# A nanobody against a helical face of an integrase N-terminal domain

A glutamine near the beginning of the target chain is the most distinctive residue of this site: in the starting model, one nanobody loop folds around it, meeting it with both side chains and backbone. The target is an integrase SAM-like N-terminal domain-containing protein from Comamonas, possibly represented here by a single domain. All structures and binding effects below are inferred by computation, not observed.

Target sequence: METLLQKQLDTFDRQVKNGQMSPSTYNGYAKAITGERMRRWHRLQIGKVLPSLLRDWVSEMDCTSKAIRNMLTPLRSLFEDAVNDELIDFNPF

Starting nanobody: QVQLQESGGGLVQPGGSLRLSCAASGTEVSLVKMGWYRQAPGKERELVASIKVFGRTDYAESVEGRFTISRDNVKNTLYLQMNSLKPEDTAMYYCRDDYLGSWGQGTQVTVSS

Backbone model:
Amino acid sequence: METLLQKQLDTFDRQVKNGQMSPSTYNGYAKAITGERMRRWHRLQIGKVLPSLLRDWVSEMDCTSKAIRNMLTPLRSLFEDAVNDELIDFNPF
Amino acid sequence: QVQLQESGGGLVQPGGSLRLSCAASGTEVSLVKMGWYRQAPGKERELVASIKVFGRTDYAESVEGRFTISRDNVKNTLYLQMNSLKPEDTAMYYCRDDYLGSWGQGTQVTVSS
């Protein structure tokens, strides 16, 4: 999933440059995407992300609601784009 | 508020090696695309190497296989390892945060026999 996550960061960078996203929001997403809690997703193929893996991952988090949202928002968007691009059949969220 | 400070330049003979460093503050090198650029006298600045957040690198054709971009996220420092240096590599080398467009002051590399 690193390639898809890098594509998300490239999109966010363009949105900051176009004034559609604040630099603070970019930093929040970039920290979440590159953080230790999301490291398990980096090398995993997108088709191997099961709904149960996502539920278990969320249930083990001990962090703020903002930190959780900063991880889940990019992932939901990534999976929705992957469904639209026919890389996977359904969004595991 | 972003500050970039290059070091490690100098005079070296052809075939020699140098390692450039860029100490960053006000930005995190792990969160943004970073790059090394160079400018020879009378020429425009050109991209030498870049590194993306997930570690994808890109190199100018003239330096590929000889130069290596890397970073140390703990030290918040960007590196350029330059091997097999040629006289045409003589230039001022600049570190850049490609996200906000901040530049360092540069470090001189001179390759001469």

Numbering runs sequentially along each chain, without an antibody numbering scheme. The binder's CDR2 loop meets that glutamine, Q6, and neighbouring target residues including L9 and D10. CDR1 lies against the target's Y26, A30 and K31, while CDR3 reaches its V16, K17 and Y26. Each step edits the working design, the best so far, and is compared with it. Edits always refer to the binder.

## CDR2 and the first helix

Step 1 is V53I. The valine rests against the target's L9, and its backbone hydrogen-bonds to Q6. What the edit produces is much weaker predicted binding, and it is set aside. The variant cannot be placed reliably on the target. Isoleucine is only one methylene larger, so the space around valine may be closely fitted.

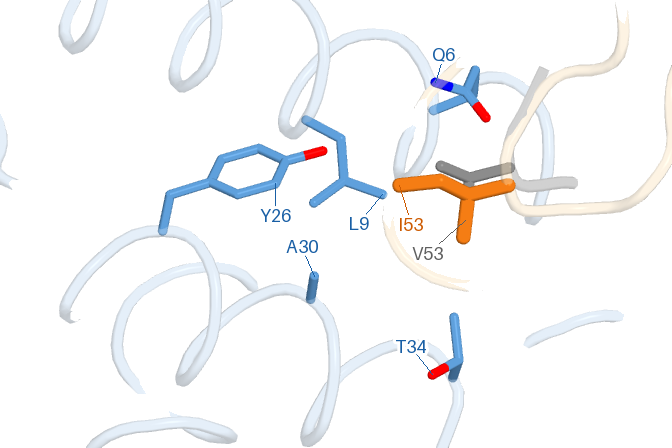
V53I with the target's Q6, L9 and Y26, showing the old side chain in gray, the new one in orange and target residues in blue. Here and below, any dashes link polar atoms that lie close in one sampled model; a bond that most other predictions lack is treated as absent in the text.

Step 2 combines K52Y + F54K. The lysine contacts the target's Q6 and forms a salt bridge with D10. The phenylalanine lies among the target's E2, L5, Q6, L9, I33 and H42, with a backbone hydrogen bond to Q6. This variant is likely to bind far more loosely than the working design, and no dependable pose emerges. Removing a charge partner for D10 and bringing a charge into a partly hydrophobic pocket could each be costly, but their effects cannot be separated.

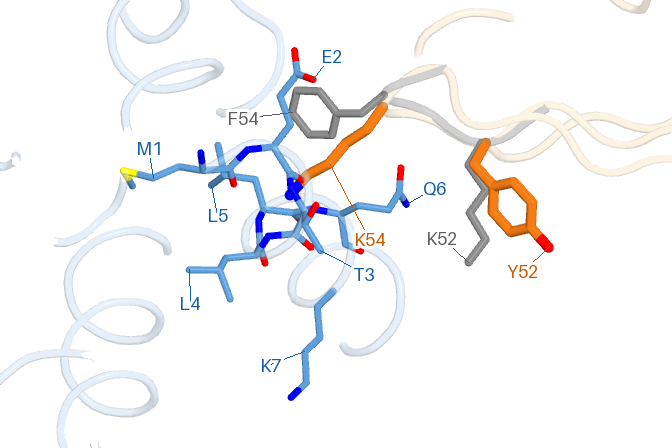
K52Y + F54K laid onto the earlier design's pose, beside target residues including E2, L5 and Q6.

## CDR1 and the surface around Y26

Step 3 is L31F + R56K. The leucine lies against the target's A30 and K31 and makes a backbone hydrogen bond to Y26, while the arginine has no lasting target contact. In predicted affinity, the pair is probably indistinguishable from the working design, which is retained. F31 repeats the leucine's contacts, and K56 stays clear of the target. Elsewhere, the binder's Y99 gains hydrogen bonds to the target's Q6 and D10 and a contact with D13 but leaves V16, and the binder's F54 loses L9. These gains and losses may offset one another.

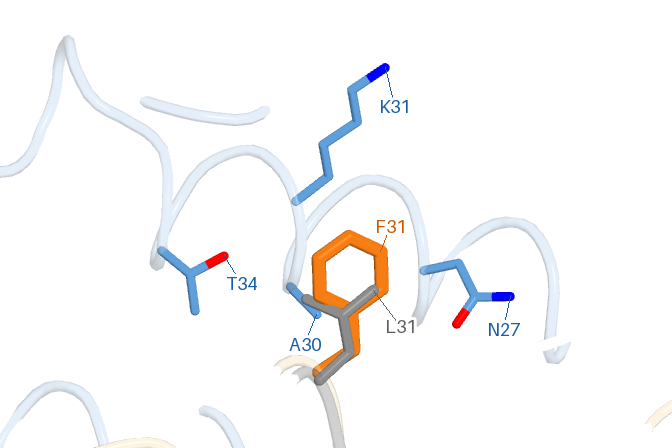
L31F beside the target's N27, A30, K31 and T34.

Step 4, V32M, replaces a valine that only grazes the target's Y26. Carrying this edit, the binder is expected to attach much less firmly, and it is dropped. Modelling finds no convincing complex. So slight a contact does not explain the loss, although a longer side chain might crowd the interface or disturb the loop.

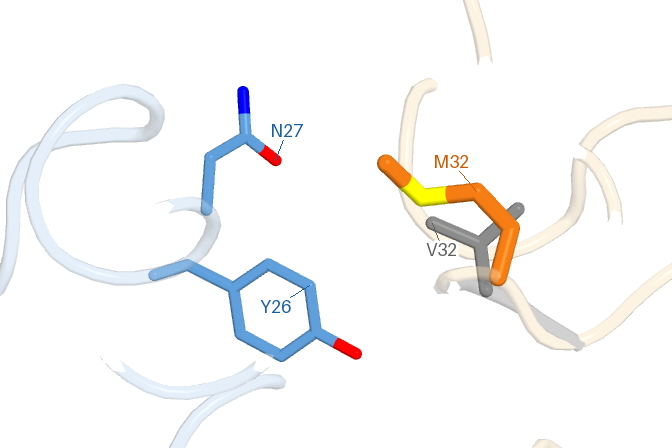
V32M near the target's Y26 and N27.

## The CDR2 tip and the CDR3 contact with D13

Step 5 is R56Q, at the arginine that makes no sustained contact with the target. The edit produces tighter predicted binding and enters the working design. Q56 just brushes the target's Q6, which hardly accounts for the gain. Losing the positive charge, which the earlier lysine preserved, may help, but that is conjecture.

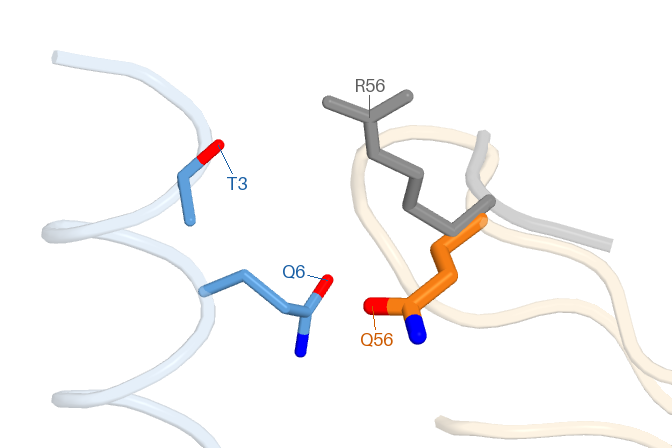
R56Q near the target's T3 and Q6.

Step 6, F54V, changes the phenylalanine in the pocket lined by the target's L5, L9, I33 and H42. The computed outcome is far looser binding, so phenylalanine stays. The variant has no trustworthy pose. Valine is hydrophobic but short and branched close to the backbone, and it probably cannot fill the space.

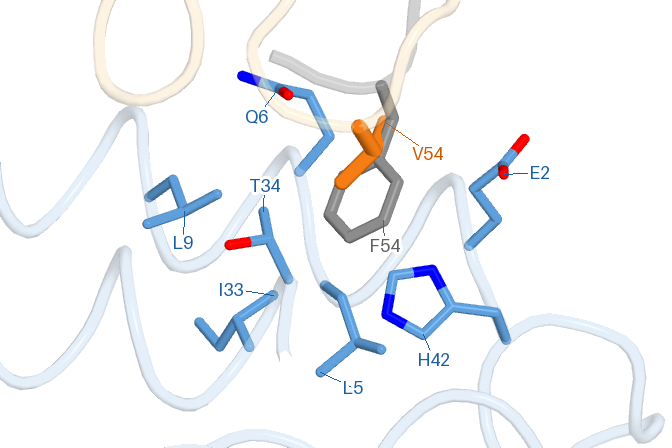
F54V with the target's E2, L5, Q6, L9, I33 and H42.

Step 7 is Y99H. In the current model, the tyrosine lies against the target's D13, V16 and Y26. The prediction marks this variant as probably tighter, and it becomes the working design. H99 keeps those contacts and adds a hydrogen bond to D13. Its smaller ring appears to place a nitrogen donor within reach of the carboxylate while still covering the nonpolar surface alongside.

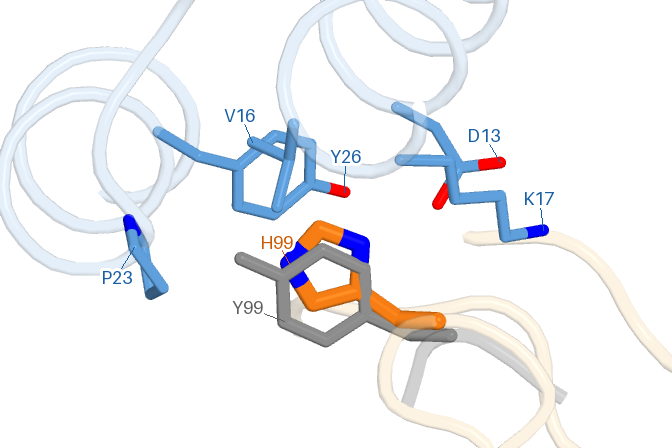
Y99H with the target's D13, V16, K17 and Y26.

Step 8 joins D98E + H99Y. The aspartate makes a backbone hydrogen bond to the target's K17, and the histidine bonds to D13 while touching V16 and Y26. With both edits, the binder is expected to attach less firmly, and neither is kept. E98 preserves the K17 bond. Y99 touches the target's V16, P23 and Y26 but loses D13. In light of step 7, that loss is a plausible cause, though the glutamate's share is unknown.

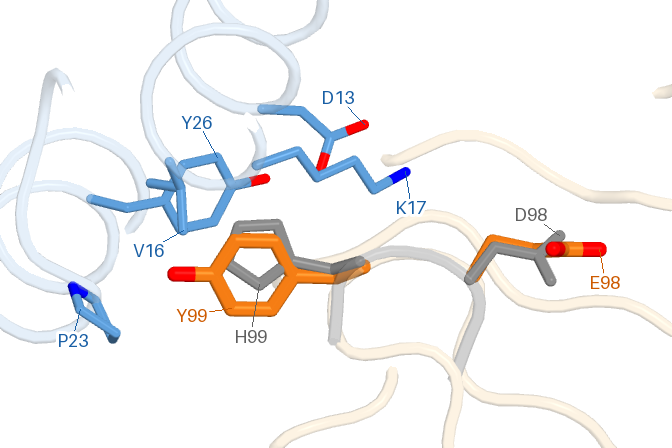
D98E + H99Y beside the target's D13, V16, K17, P23 and Y26.

## The hydrophobic contacts and their neighbours

Step 9 is L31W + F54M. The leucine sits over the target's A30 and K31, and the phenylalanine occupies the pocket by L5, L9 and I33. Together, the edits produce tighter modelled binding, and both are carried forward. W31 keeps the leucine's contacts, including the backbone bond to Y26, and extends to the target's N27. M54 retains everything the phenylalanine touched. The broad indole may cover more surface, and the flexible methionine may fit the pocket more easily, but neither can be credited alone.

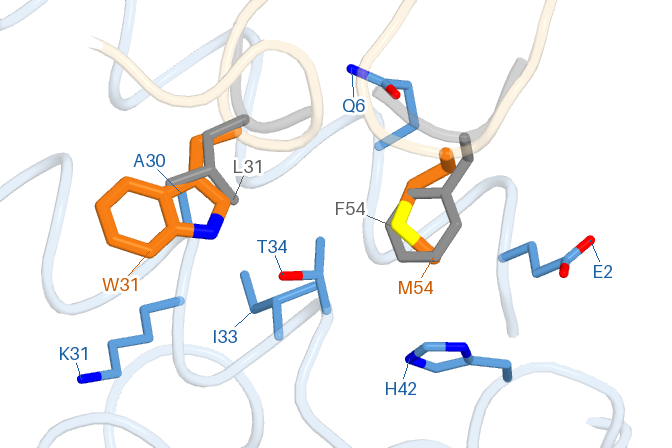
L31W + F54M with target residues including Q6, A30, K31, I33 and H42.

Step 10 tries V53I in this new background, where the valine still touches the target's L9 and bonds to Q6 through its backbone. The variant is likely to be far looser in predicted binding, so valine remains. This time a pose is obtained, and I53 makes the same contacts, which leaves the loss unexplained. Agreement with step 1 nevertheless suggests little tolerance for extra bulk here.

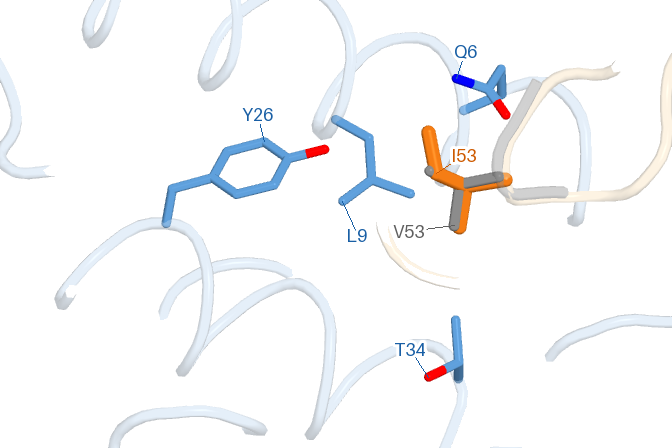
V53I with the target's Q6, L9, Y26 and T34.

Step 11 pairs V53P + H99Y, replacing the valine beside the target's Q6 and L9 and the histidine bonded to D13. The models place the pair as probably looser than the working design, and it is discarded. P53 still touches L9 but loses the bond to Q6, consistent with proline's lack of a backbone NH. Y99 keeps V16 and Y26 but loses D13. Either missing hydrogen bond could contribute.

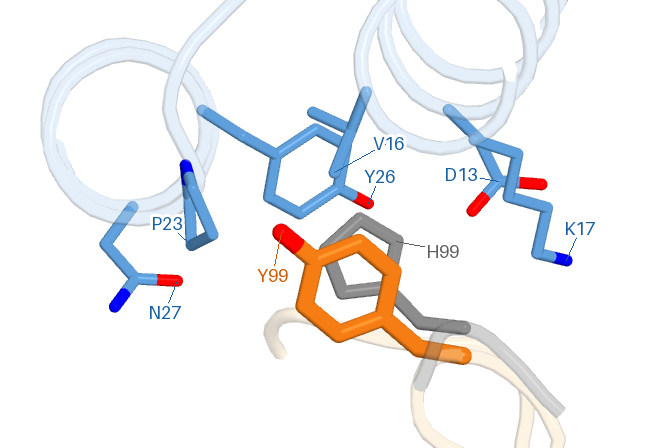
H99Y beside the target's D13, V16, P23 and Y26.

Step 12, H99I, alters only the histidine that spans the target's D13, V16 and Y26. Carrying isoleucine, the binder is predicted to hold less firmly, so histidine stays. I99 touches the same residues, but its side chain cannot hydrogen-bond to D13. This supports the inference that the polar interaction matters beyond simple surface coverage.

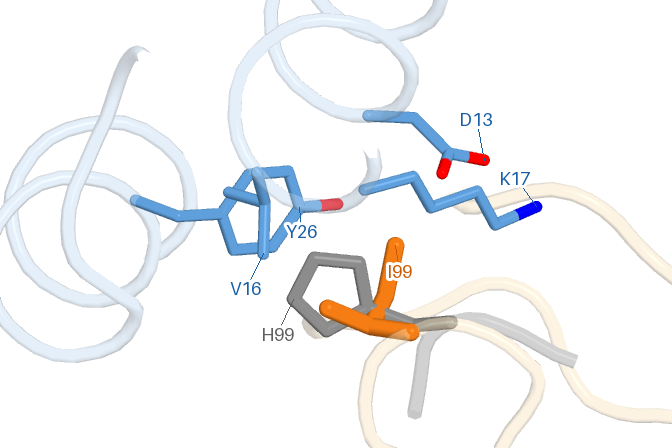
H99I with the target's D13, V16, K17 and Y26.

## The rim and the pockets within it

Step 13 is S30P, at a CDR1 serine in marginal contact with the target's T34. What it produces is a large fall in predicted affinity, and it is not adopted. P30 has no persistent target contact. Losing so faint a touch seems insufficient as a cause, and proline may instead constrain the backbone that positions the binder's W31.

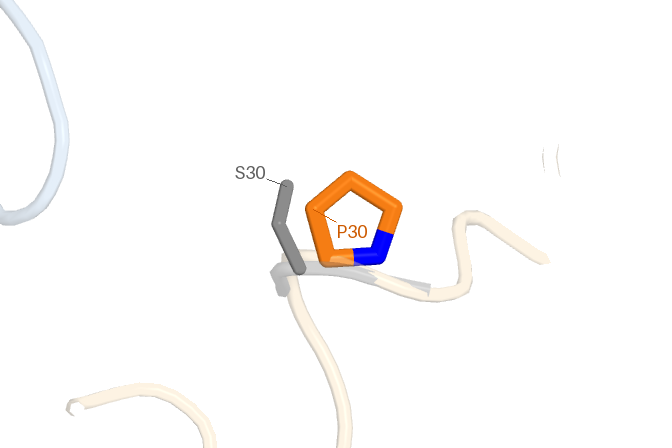
S30P, with no target residue close enough to be drawn.

Step 14, M54H, replaces the methionine nestled among the target's L5, L9, I33 and H42. The expected result is far looser binding, and methionine is retained. No credible pose is found. Histidine approaches phenylalanine in size, so its polarity is the likelier difficulty among these leucine and isoleucine side chains.

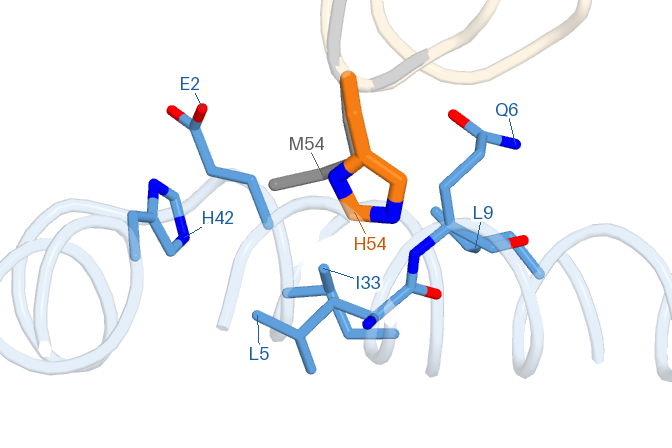
M54H laid onto the earlier design's pose, with the target's E2, L5, Q6, L9, I33 and H42.

Step 15 combines D98Y + L100I. The aspartate's backbone bonds to the target's K17, and the leucine lightly touches V16. This pair is probably far looser than the working design, according to the prediction, and is left behind. Y98 keeps the backbone bond, while I100 has no regular target contact. These small differences do not explain the result. Loss of a negative charge near K17 and an altered loop shape are both possible.

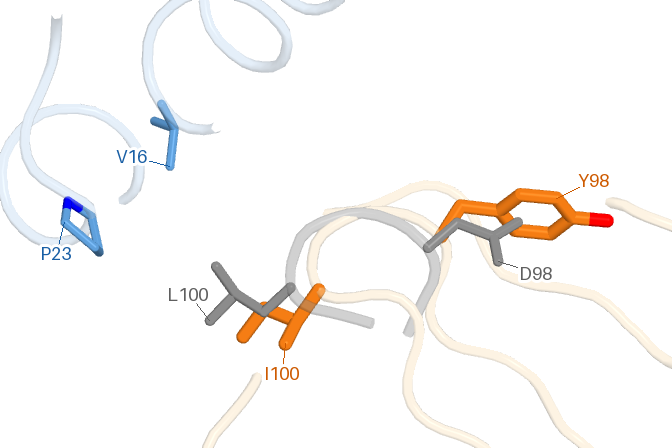
D98Y + L100I near the target's V16 and P23.

Step 16 is H99R, again at the histidine bonded to the target's D13 and resting on V16 and Y26. With arginine, the binder is computed to attach much less firmly, and the edit is declined. R99 keeps V16 and Y26 but hydrogen-bonds to the target's N27 and leaves D13. Although its charge might seem suited to an aspartate, the long side chain apparently reaches past it.

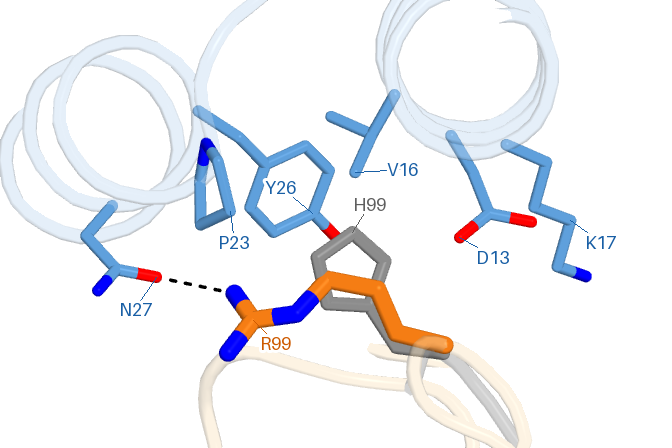
H99R with the target's D13, V16, Y26 and N27.

## What the target wants from a binder

The best design is the one reached at step 9, carrying L31W + F54M + R56Q + Y99H. It is predicted to bind far better than the starting nanobody, with moderate confidence in the modelled interface.

Final nanobody: QVQLQESGGGLVQPGGSLRLSCAASGTEVSWVKMGWYRQAPGKERELVASIKVMGQTDYAESVEGRFTISRDNVKNTLYLQMNSLKPEDTAMYYCRDDHLGSWGQGTQVTVSS

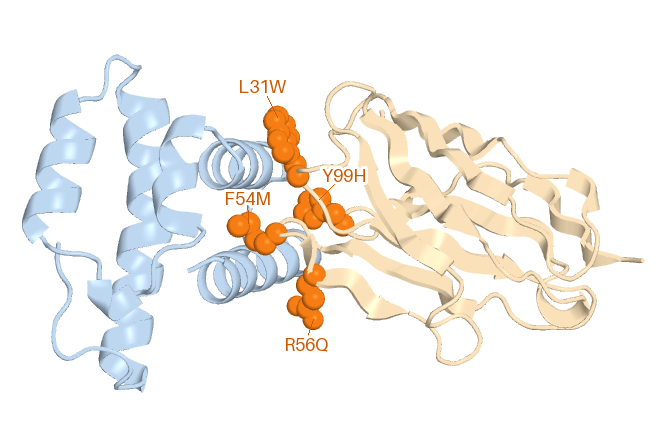
The whole final complex, with the target in pale blue, the binder in pale orange and the side chains that differ from the start as orange spheres.

In CDR2, the predictions favor a long or large hydrophobic side chain at binder position 54, methionine or phenylalanine, for the pocket by the target's L5, L9 and I33. They favor valine at position 53, with the backbones of both residues bonding to the target's Q6, and neutral glutamine over arginine at 56. The binder's K52 supplies the salt bridge to D10, although it is never tested alone.

In CDR3, they favor histidine at 99, compact enough to bond to the target's D13 while lying against V16 and Y26. The binder's D98 holds K17 through its backbone, and its side-chain requirements remain unresolved. In CDR1, position 31 accommodates large hydrophobic residues over the target's A30 and K31 while its backbone bonds to Y26. Tryptophan is favored there, on evidence shared with M54.

The predictions disfavor short or polar residues at binder position 54, isoleucine at 53, methionine at 32 and proline at 30. At 99, they disfavor tyrosine, isoleucine and especially arginine, none of which makes histidine's hydrogen bond to the target's D13.